# Tuning a minibinder against ApaG

The target, protein ApaG from Oceanospirillum: MPASSDLVDIHVKPAFVREDSEPEEHHFVFSYTVTITNRNHNNIRLLNRAWVITDGNGKVSEVQGKGVVGEQPVIAPGDSYSYTSGCVFTTPVGFMQGHYEMQDIEMDVALNVPIPVFRMARDDILH

The starting binder, a 78-residue miniprotein: MSAVKKVHYLLKEGKEKLSEGLLEEARIALNSAIYAVKNAGSEEKKKRVYIYFSDQLDDLLERIEEEAERRKKGGKNQ

Modelled complex:
């Protein structure tokens, strides 16, 4: 059976990076760790990613590229792959969403795996 | 100017130059951003700064390469 995007789980853990941020100059650095879990019975390869990024003022930008952090990993059945990347906002809050383009290696079939919107916020001042 | 601010500015400049049709100026800005990452400090600092900007670096590179290929196929660009 070809791989299904319904059997690829995406979990994202964002974090505010205080040490590399400069709030007085409107530079807010966030990291996010993505964990991709393959529940399919075939190997999948991550080929490309695309992000839609929305800052706290509603300004939208889009970025895309091959792989993640310089890699196009193969994720075996039942395995997970994690990586950390980042984004710099000019606002203390922002949102990211997007998708991965993946390939079922055994069936040579493309998959589009959506990444649900997640919120990045400066949590060291929120209460 | 911190490495984070320098890379952020250079990527913004590269995107602006590309939108203005200034391909080689966009390429210079991208290369300058990469250089700023490589000179951000310790190996740990370089990795952190790369992580923050990897998506934008990849995006700008891809857009520059797409424009270069478009001009190569078009052959008539001034």
């Amino acid at each position: 059976m070809p791989a299904s995007s319904d059997l690829v789980d995406i979990h994202v853990k964002p974090a505010f990076v205080r040490e590399d941020s400069e709030p007085e100059e409107h530079h807010f650095v966030f990291s996010y760790t993505v964990t991709i879990t393959n529940r399919n019975h075939n190997n999948i390869r991550l080929l490309n990613r695309a992000w839609v990024i929305t800052d706290g003022n509603g300004k939208v930008s889009e970025v895309q590229g091959k792989g993640v952090v310089g890699e196009q990993p193969v994720i075996a059945p039942g395995d997970s792959y994690s990586y950390t990347s980042g984004c710099v906002f000019t606002t203390p809050v922002g949102f990211m969403q997007g998708h991965y383009e993946m390939q079922d290696i055994e069936m040579d079939v493309a998959l589009n795996v959506p990444i649900p919107v997640f919120r990045m916020a400066r949590d060291d001042i929120l209460h | 100017m911190s490495a984070v601010k320098k890379v952020h500015y250079l990527l913004k400049e590269g995107k602006e130059k590309l939108s203005e049709g200034l391909l080689e100026e966009a390429r210079i800005a991208l290369n300058s951003a990469i250089y700023a990452v490589k000179n951000a400090g310790s190996e740990e600092k370089k990795k952190r700064v790369y992580i923050y900007f990897s998506d934008q670096l990849d995006d700008l590179l891809e857009r520059i390469e797409e424009e270069a290929e478009r001009r190569k196929k078009g052959g008539k660009n001034q």

The binder meets the target mainly through its helices 1 and 3. The site includes a stretch of target strands carrying Y32, R49, W51, V63 and T84 to V88. Beside them lie the acidic E19, D20, E22 and E25, along with H27.

Every structure here is computed, and the effect of each mutation is inferred from prediction rather than measured. Each step mutates the best design so far and is compared with it.

## Helix 3 and the acidic edge

Q: In step 1, R48K replaces a helix 3 arginine that forms a salt bridge with target D20. Would this variant be a stronger or a weaker candidate for binding?

A: Neither; it is predicted to be equivalent, and R48 stays. The lysine pairs with target E19 instead. With acidic neighbors to choose from, either positive side chain seems able to find a partner.

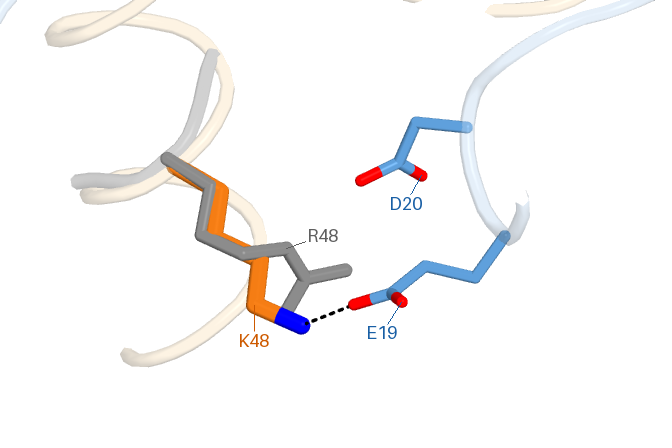
R48K near target E19 and D20, with the old side chain in gray, the new one in orange and the target's residues in blue. Dashes in these pictures mark polar contacts in a single prediction; the text counts only contacts that most of the models share.

Q: Step 2 is Y52Q/D59E, both in helix 3. Y52 rests against target V17, D20 and V29 and hydrogen-bonds to D20, while D59 touches V63 and hydrogen-bonds to the backbone of Q64. How does the variant compare with the best design so far?

A: It is predicted to fall far short and is dropped. The binder cannot be placed with confidence, so there are no new contacts to read. Losing a ring that covers the valines is a plausible cause, but the longer acid at 59 could also contribute.

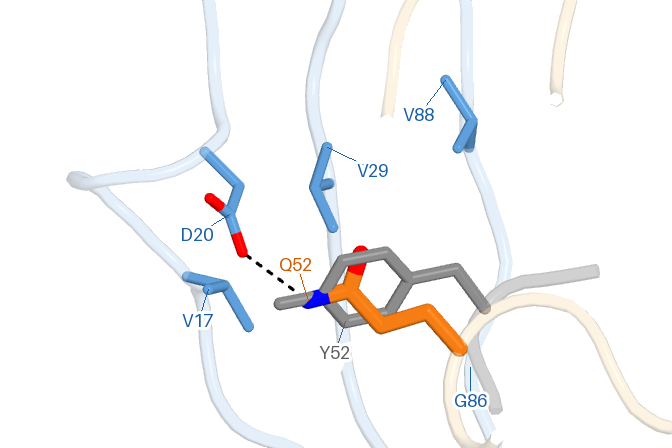
Y52Q with target V17, D20 and V29.

Q: Step 3, K5S/Y52N, changes the same tyrosine and a helix 1 lysine that lies against target E25 and H27, forming a salt bridge with E25. Is the binder predicted to bind better?

A: No, worse, and neither mutation is kept. S5 hydrogen-bonds to target E22 and H27. N52 keeps the bond to D20 and the contact with V29 and adds a backbone hydrogen bond with C87, but no longer reaches V17. Binder K45 also loses its salt bridge with D20. The new hydrogen bonds apparently do not repay the lost packing and charge pairing, though the two mutations cannot be judged separately.

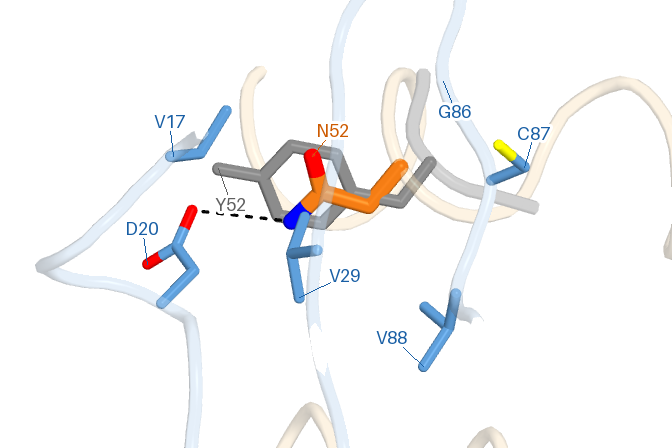
Y52N with target V17, D20, V29 and C87.

## The strands around W51

Q: Step 4 is S54H/D55I, in helix 3. S54 hydrogen-bonds to target S85, and D55 hydrogen-bonds to Y32 and W51 and forms a salt bridge with R49. Is this a stronger or a weaker candidate?

A: Stronger, the prediction suggests, and both mutations are carried forward. H54 keeps the bond to S85, adds one to R49 and packs against V69 and S85. I55 gives up the polar contacts to sit on W51 and V63. Burying a carboxylate means stripping away its water, so a hydrocarbon may suit this spot better. The gain belongs to the pair, since neither is tested alone.

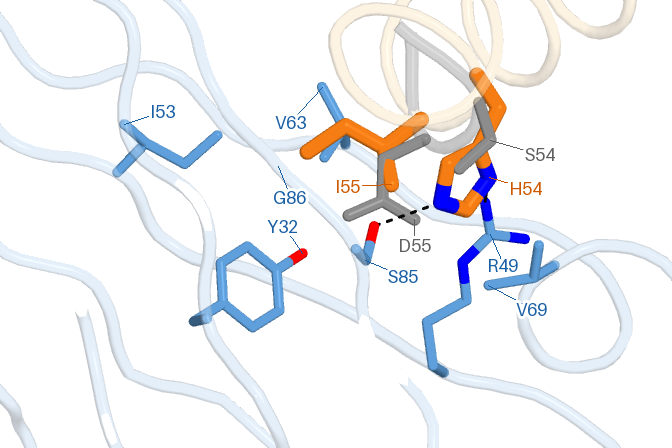
S54H/D55I with target Y32, R49, V63, V69 and S85.

## Around H27 and V29

Q: Step 5 is K5H/Y52F. Binder K5 now pairs with target E22 and touches H27, while Y52 still covers V17 and V29 and bonds to D20. How does this variant measure up?

A: It is expected to underperform badly and is set aside. No reliable bound arrangement emerges. Phenylalanine lacks the hydroxyl for bonding to D20, and histidine is mostly uncharged at neutral pH, so either change could weaken the hold on the acidic edge.

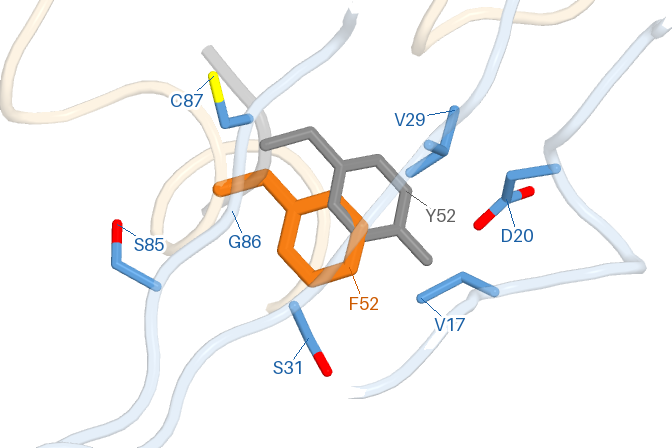
Y52F with target V17, D20 and V29.

Q: Step 6, H8Y, replaces a helix 1 histidine that packs against target H27 and hydrogen-bonds to it. Does predicted binding improve?

A: Yes, and Y8 joins the best design so far. The hydrogen bond disappears, but the tyrosine stays against H27 and also reaches target T90. Broader coverage by the larger ring seems worth more than that bond.

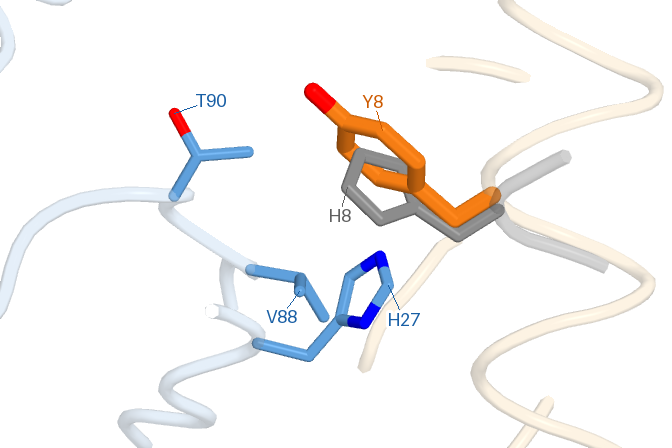
H8Y with target H27, V88 and T90.

Q: Step 7, Y8K, puts lysine in place of the ring lying on target H27 and T90. Does that make a stronger or a weaker candidate?

A: Far weaker, by prediction, so Y8 stays. The docking becomes too uncertain to describe. A flexible, charged chain is probably a poor substitute for a flat ring on this surface, even with acidic residues in the wider neighborhood.

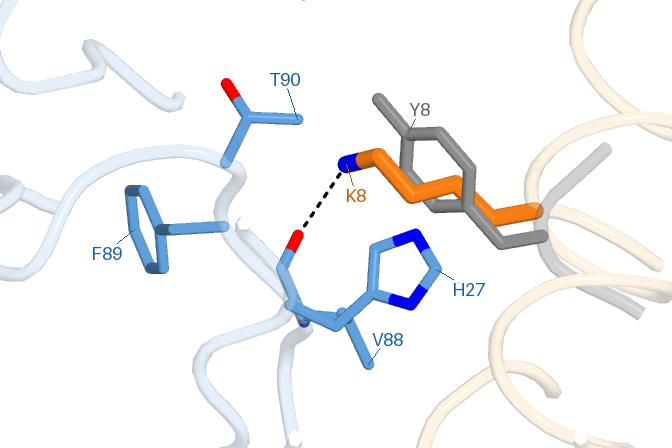
Y8K with target H27, V88 and T90.

## The strand face, from W51 to V88

Q: Step 8, I55Q, changes the binder isoleucine seated on target W51 and V63. How does it compare with the best design so far?

A: It is predicted to do much worse, and I55 is retained. Q55 hydrogen-bonds to target Y32 and R49 and leans on R49, but leaves W51 and V63. Those polar contacts resemble the original aspartate's. This single mutation supports the idea that nonpolar packing matters more here than hydrogen bonding.

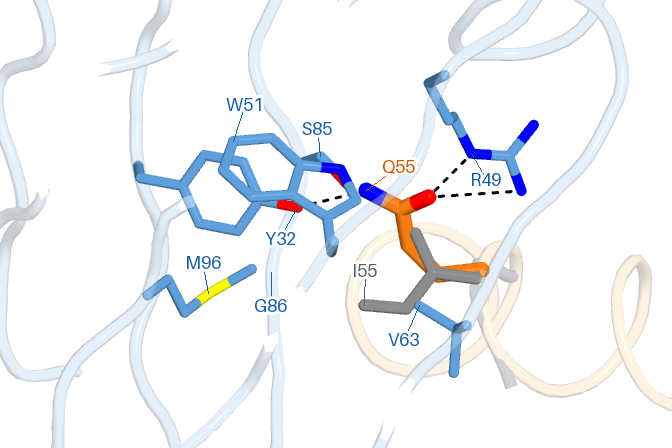
I55Q with target Y32, R49, W51 and V63.

Q: Step 9 is I51D/F53I, in helix 3. I51 packs on target S85 and shares a backbone hydrogen bond with G86, while F53 rests on V88. Is the binder expected to bind better?

A: No, far worse, and the pair is discarded. The prediction settles on no trustworthy complex. A charge beside the backbone pairing may be costly to bury, and isoleucine may not cover V88 as the ring does. Either or both could be responsible.

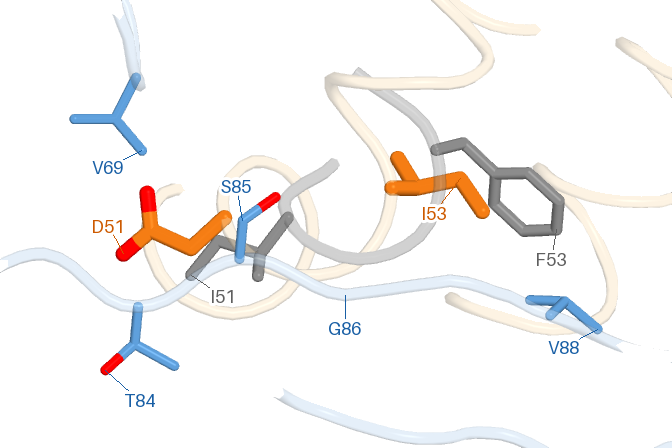
I51D/F53I with target T84, S85, G86 and V88.

Q: Step 10 is S2R/I55M. S2, in a loop at the binder's N-terminus, hydrogen-bonds to target E22, and I55 sits on W51 and V63. Would this be a stronger or a weaker candidate?

A: Much weaker, as modelled, so neither change survives. R2 finds no lasting partner despite the acids nearby. M55 touches the same residues as isoleucine, so the contacts do little to explain so large a drop. The lost E22 bond or methionine's greater flexibility might contribute.

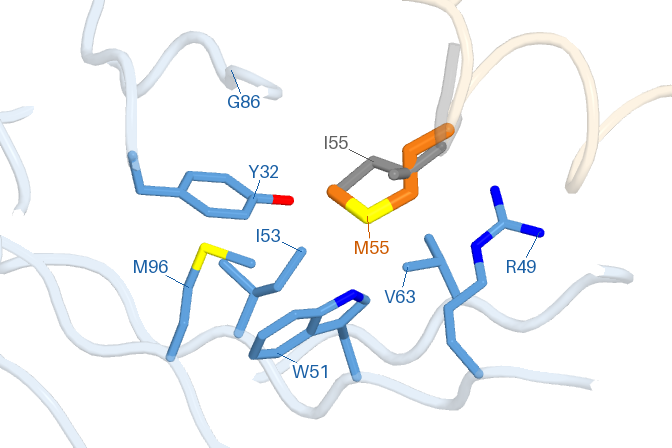
I55M with target W51, I53 and V63.

## The rim at Q64 to K66

Q: Step 11, E62I/E66N, lies farther along helix 3. Binder E62 only grazes target Q64, G65 and K66, and binder E66 just brushes Q64. How does the variant fare against the best design so far?

A: It is predicted to match it, and both glutamates stay. I62 packs against Q64 and G65, while N66 makes no consistent contact. These positions seem peripheral, and added packing need not bring a gain.

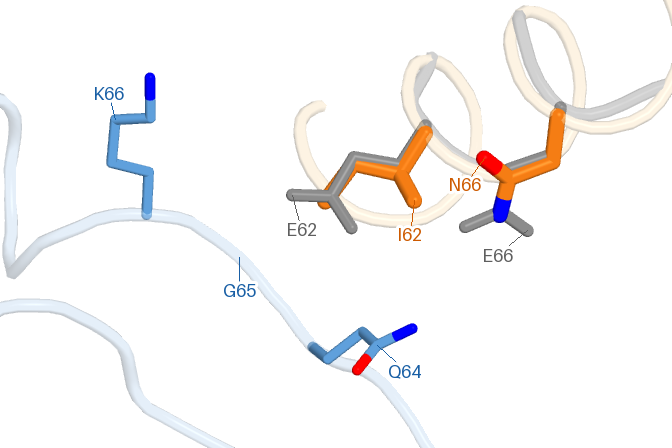
E62I/E66N with target Q64, G65 and K66.

## Where helices 1 and 3 meet the target

Q: Step 12 is Y8V/I55W, changing the tyrosine on target H27 and T90 and the isoleucine on W51 and V63. Is binding predicted to improve?

A: No, it comes out far worse, and both mutations are dropped. V8 touches only H27. W55 hydrogen-bonds to Y32 and S85 and spreads over R49, W51, V63, V68 and S85. Elsewhere, binder K5 gains contact with E25, but Y9 leaves H27 and D59 loses its bond to the Q64 backbone. The bulky tryptophan may shift the binder, or the valine may be too small. A residue can touch more while the whole design fares worse.

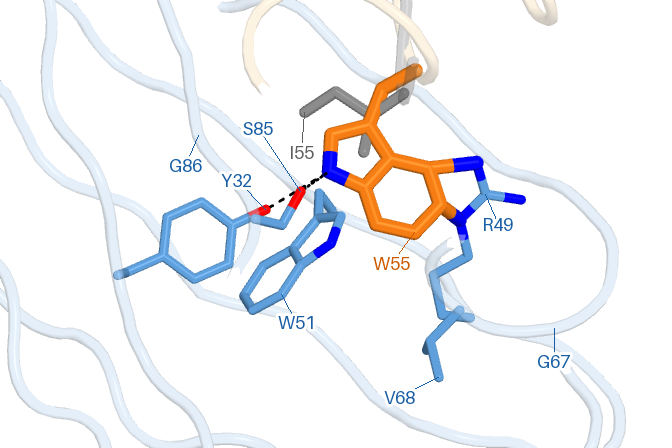
I55W with target Y32, R49, W51, V68 and S85.

Q: Step 13, V4H, replaces a helix 1 valine that packs on target V88. Is the result a stronger or a weaker candidate?

A: It is computed to be far weaker, so V4 remains. H4 leaves V88 to touch E22 and hydrogen-bond to the backbone of D20. Binder K5 gains a salt bridge with E22, but Y8 loses T90. The small nonpolar valine probably helps seat helix 1 so that the tyrosine lies in place.

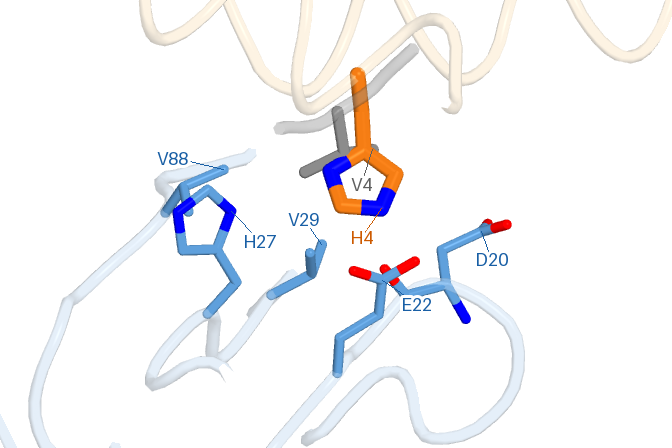
V4H with target D20, E22, H27 and V88.

Q: Step 14, Y8L/Y52H, changes the binder tyrosine on target H27 and T90 and the one on V17, D20 and V29. How does it compare?

A: It is predicted to trail by a wide margin, and both tyrosines stay. L8 touches H27 and V88 but not T90, and binder Y9 loses H27. H52 keeps D20, including a hydrogen bond, and V29, but misses V17, as asparagine did. Shorter reach at either position could explain the loss.

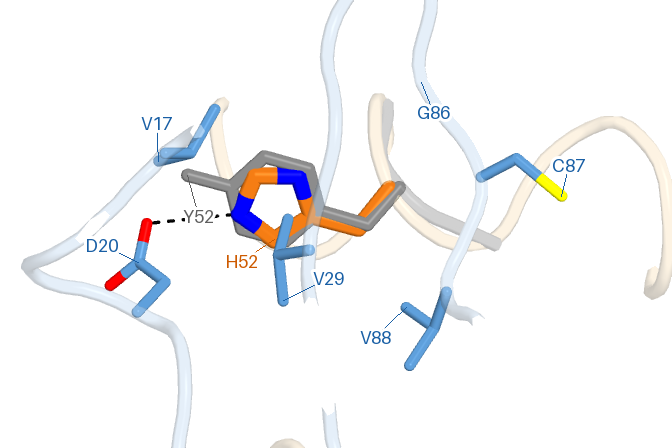
Y52H with target V17, D20 and V29.

Q: Step 15, Y8F, removes the hydroxyl from the ring on target H27 and T90. Does the binder bind better in the prediction?

A: No, about the same, and Y8 is kept. F8 covers H27 and T90 and also touches V88. This suggests that the six-membered ring does the work and the hydroxyl adds little.

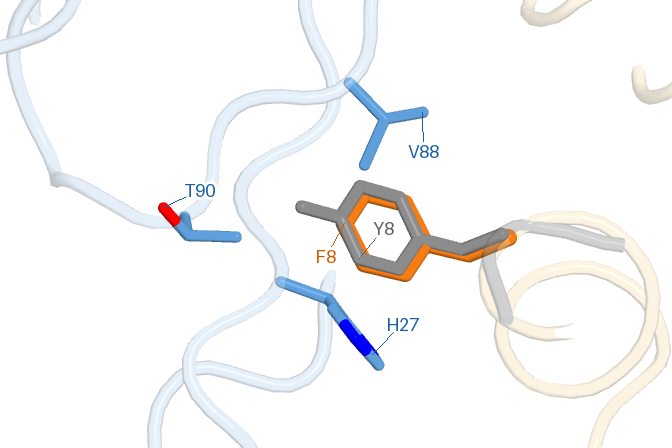
Y8F with target H27, V88 and T90.

## The charge pair at R49

Q: Step 16, D58E, lengthens a helix 3 aspartate that both packs against target R49 and forms a salt bridge with it. Would this be a stronger or a weaker candidate?

A: Weaker, according to the prediction, so D58 stays. E58 preserves the salt bridge but loses the packing, while binder K5 picks up contact with E25. The shorter acid probably fits more snugly against the arginine, so matching the charge is not enough.

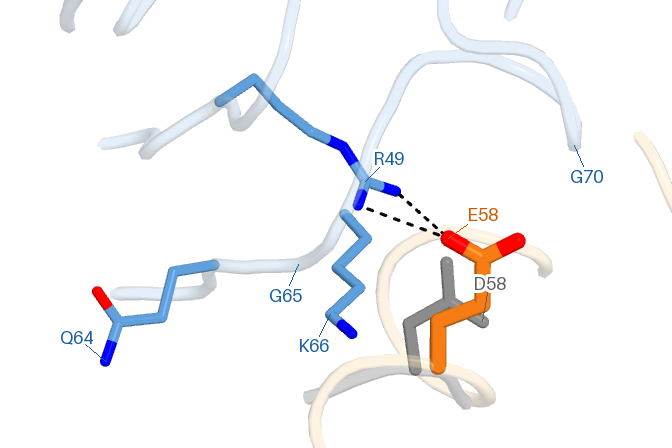
D58E with target R49, Q64, G65 and K66.

## The resulting design

The best design overall carries H8Y/S54H/D55I, from steps 4 and 6. It is predicted to bind far better than the starting design, and its interface is modelled with confidence.

Its sequence: MSAVKKVYYLLKEGKEKLSEGLLEEARIALNSAIYAVKNAGSEEKKKRVYIYFHIQLDDLLERIEEEAERRKKGGKNQ

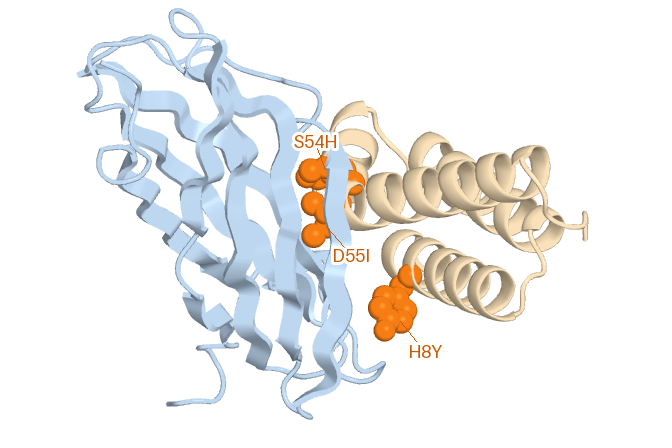
The whole final complex, with the target in pale blue, the binder in pale orange and the side chains that differ from the start as orange spheres.

## What ApaG wants from a binder

On helix 1, the predictions favor a small nonpolar residue, V4, against target V88, and tyrosine or phenylalanine at 8 across H27 and T90. Histidine at 4 and lysine at 8 are strongly disfavored.

On helix 3, they favor isoleucine at 55 against target W51 and V63, with H54 beside it reaching R49, V69 and S85. Glutamine at 55 is strongly disfavored, and methionine and tryptophan do poorly in the pairs tested. Y52 spans V17 and V29 while bonding to D20, and I51 and F53 cover the strand from S85 to V88. All three look worth keeping, although each is only ever changed alongside another mutation.

Among charged positions, the predictions prefer aspartate to glutamate at 58, opposite target R49. Binder K5, K45 and R48 complement the acidic edge, and lysine serves about as well at 48. Positions 62 and 66 appear tolerant. Above all, the predictions warn against trading well-fitted nonpolar or aromatic packing for extra hydrogen bonds.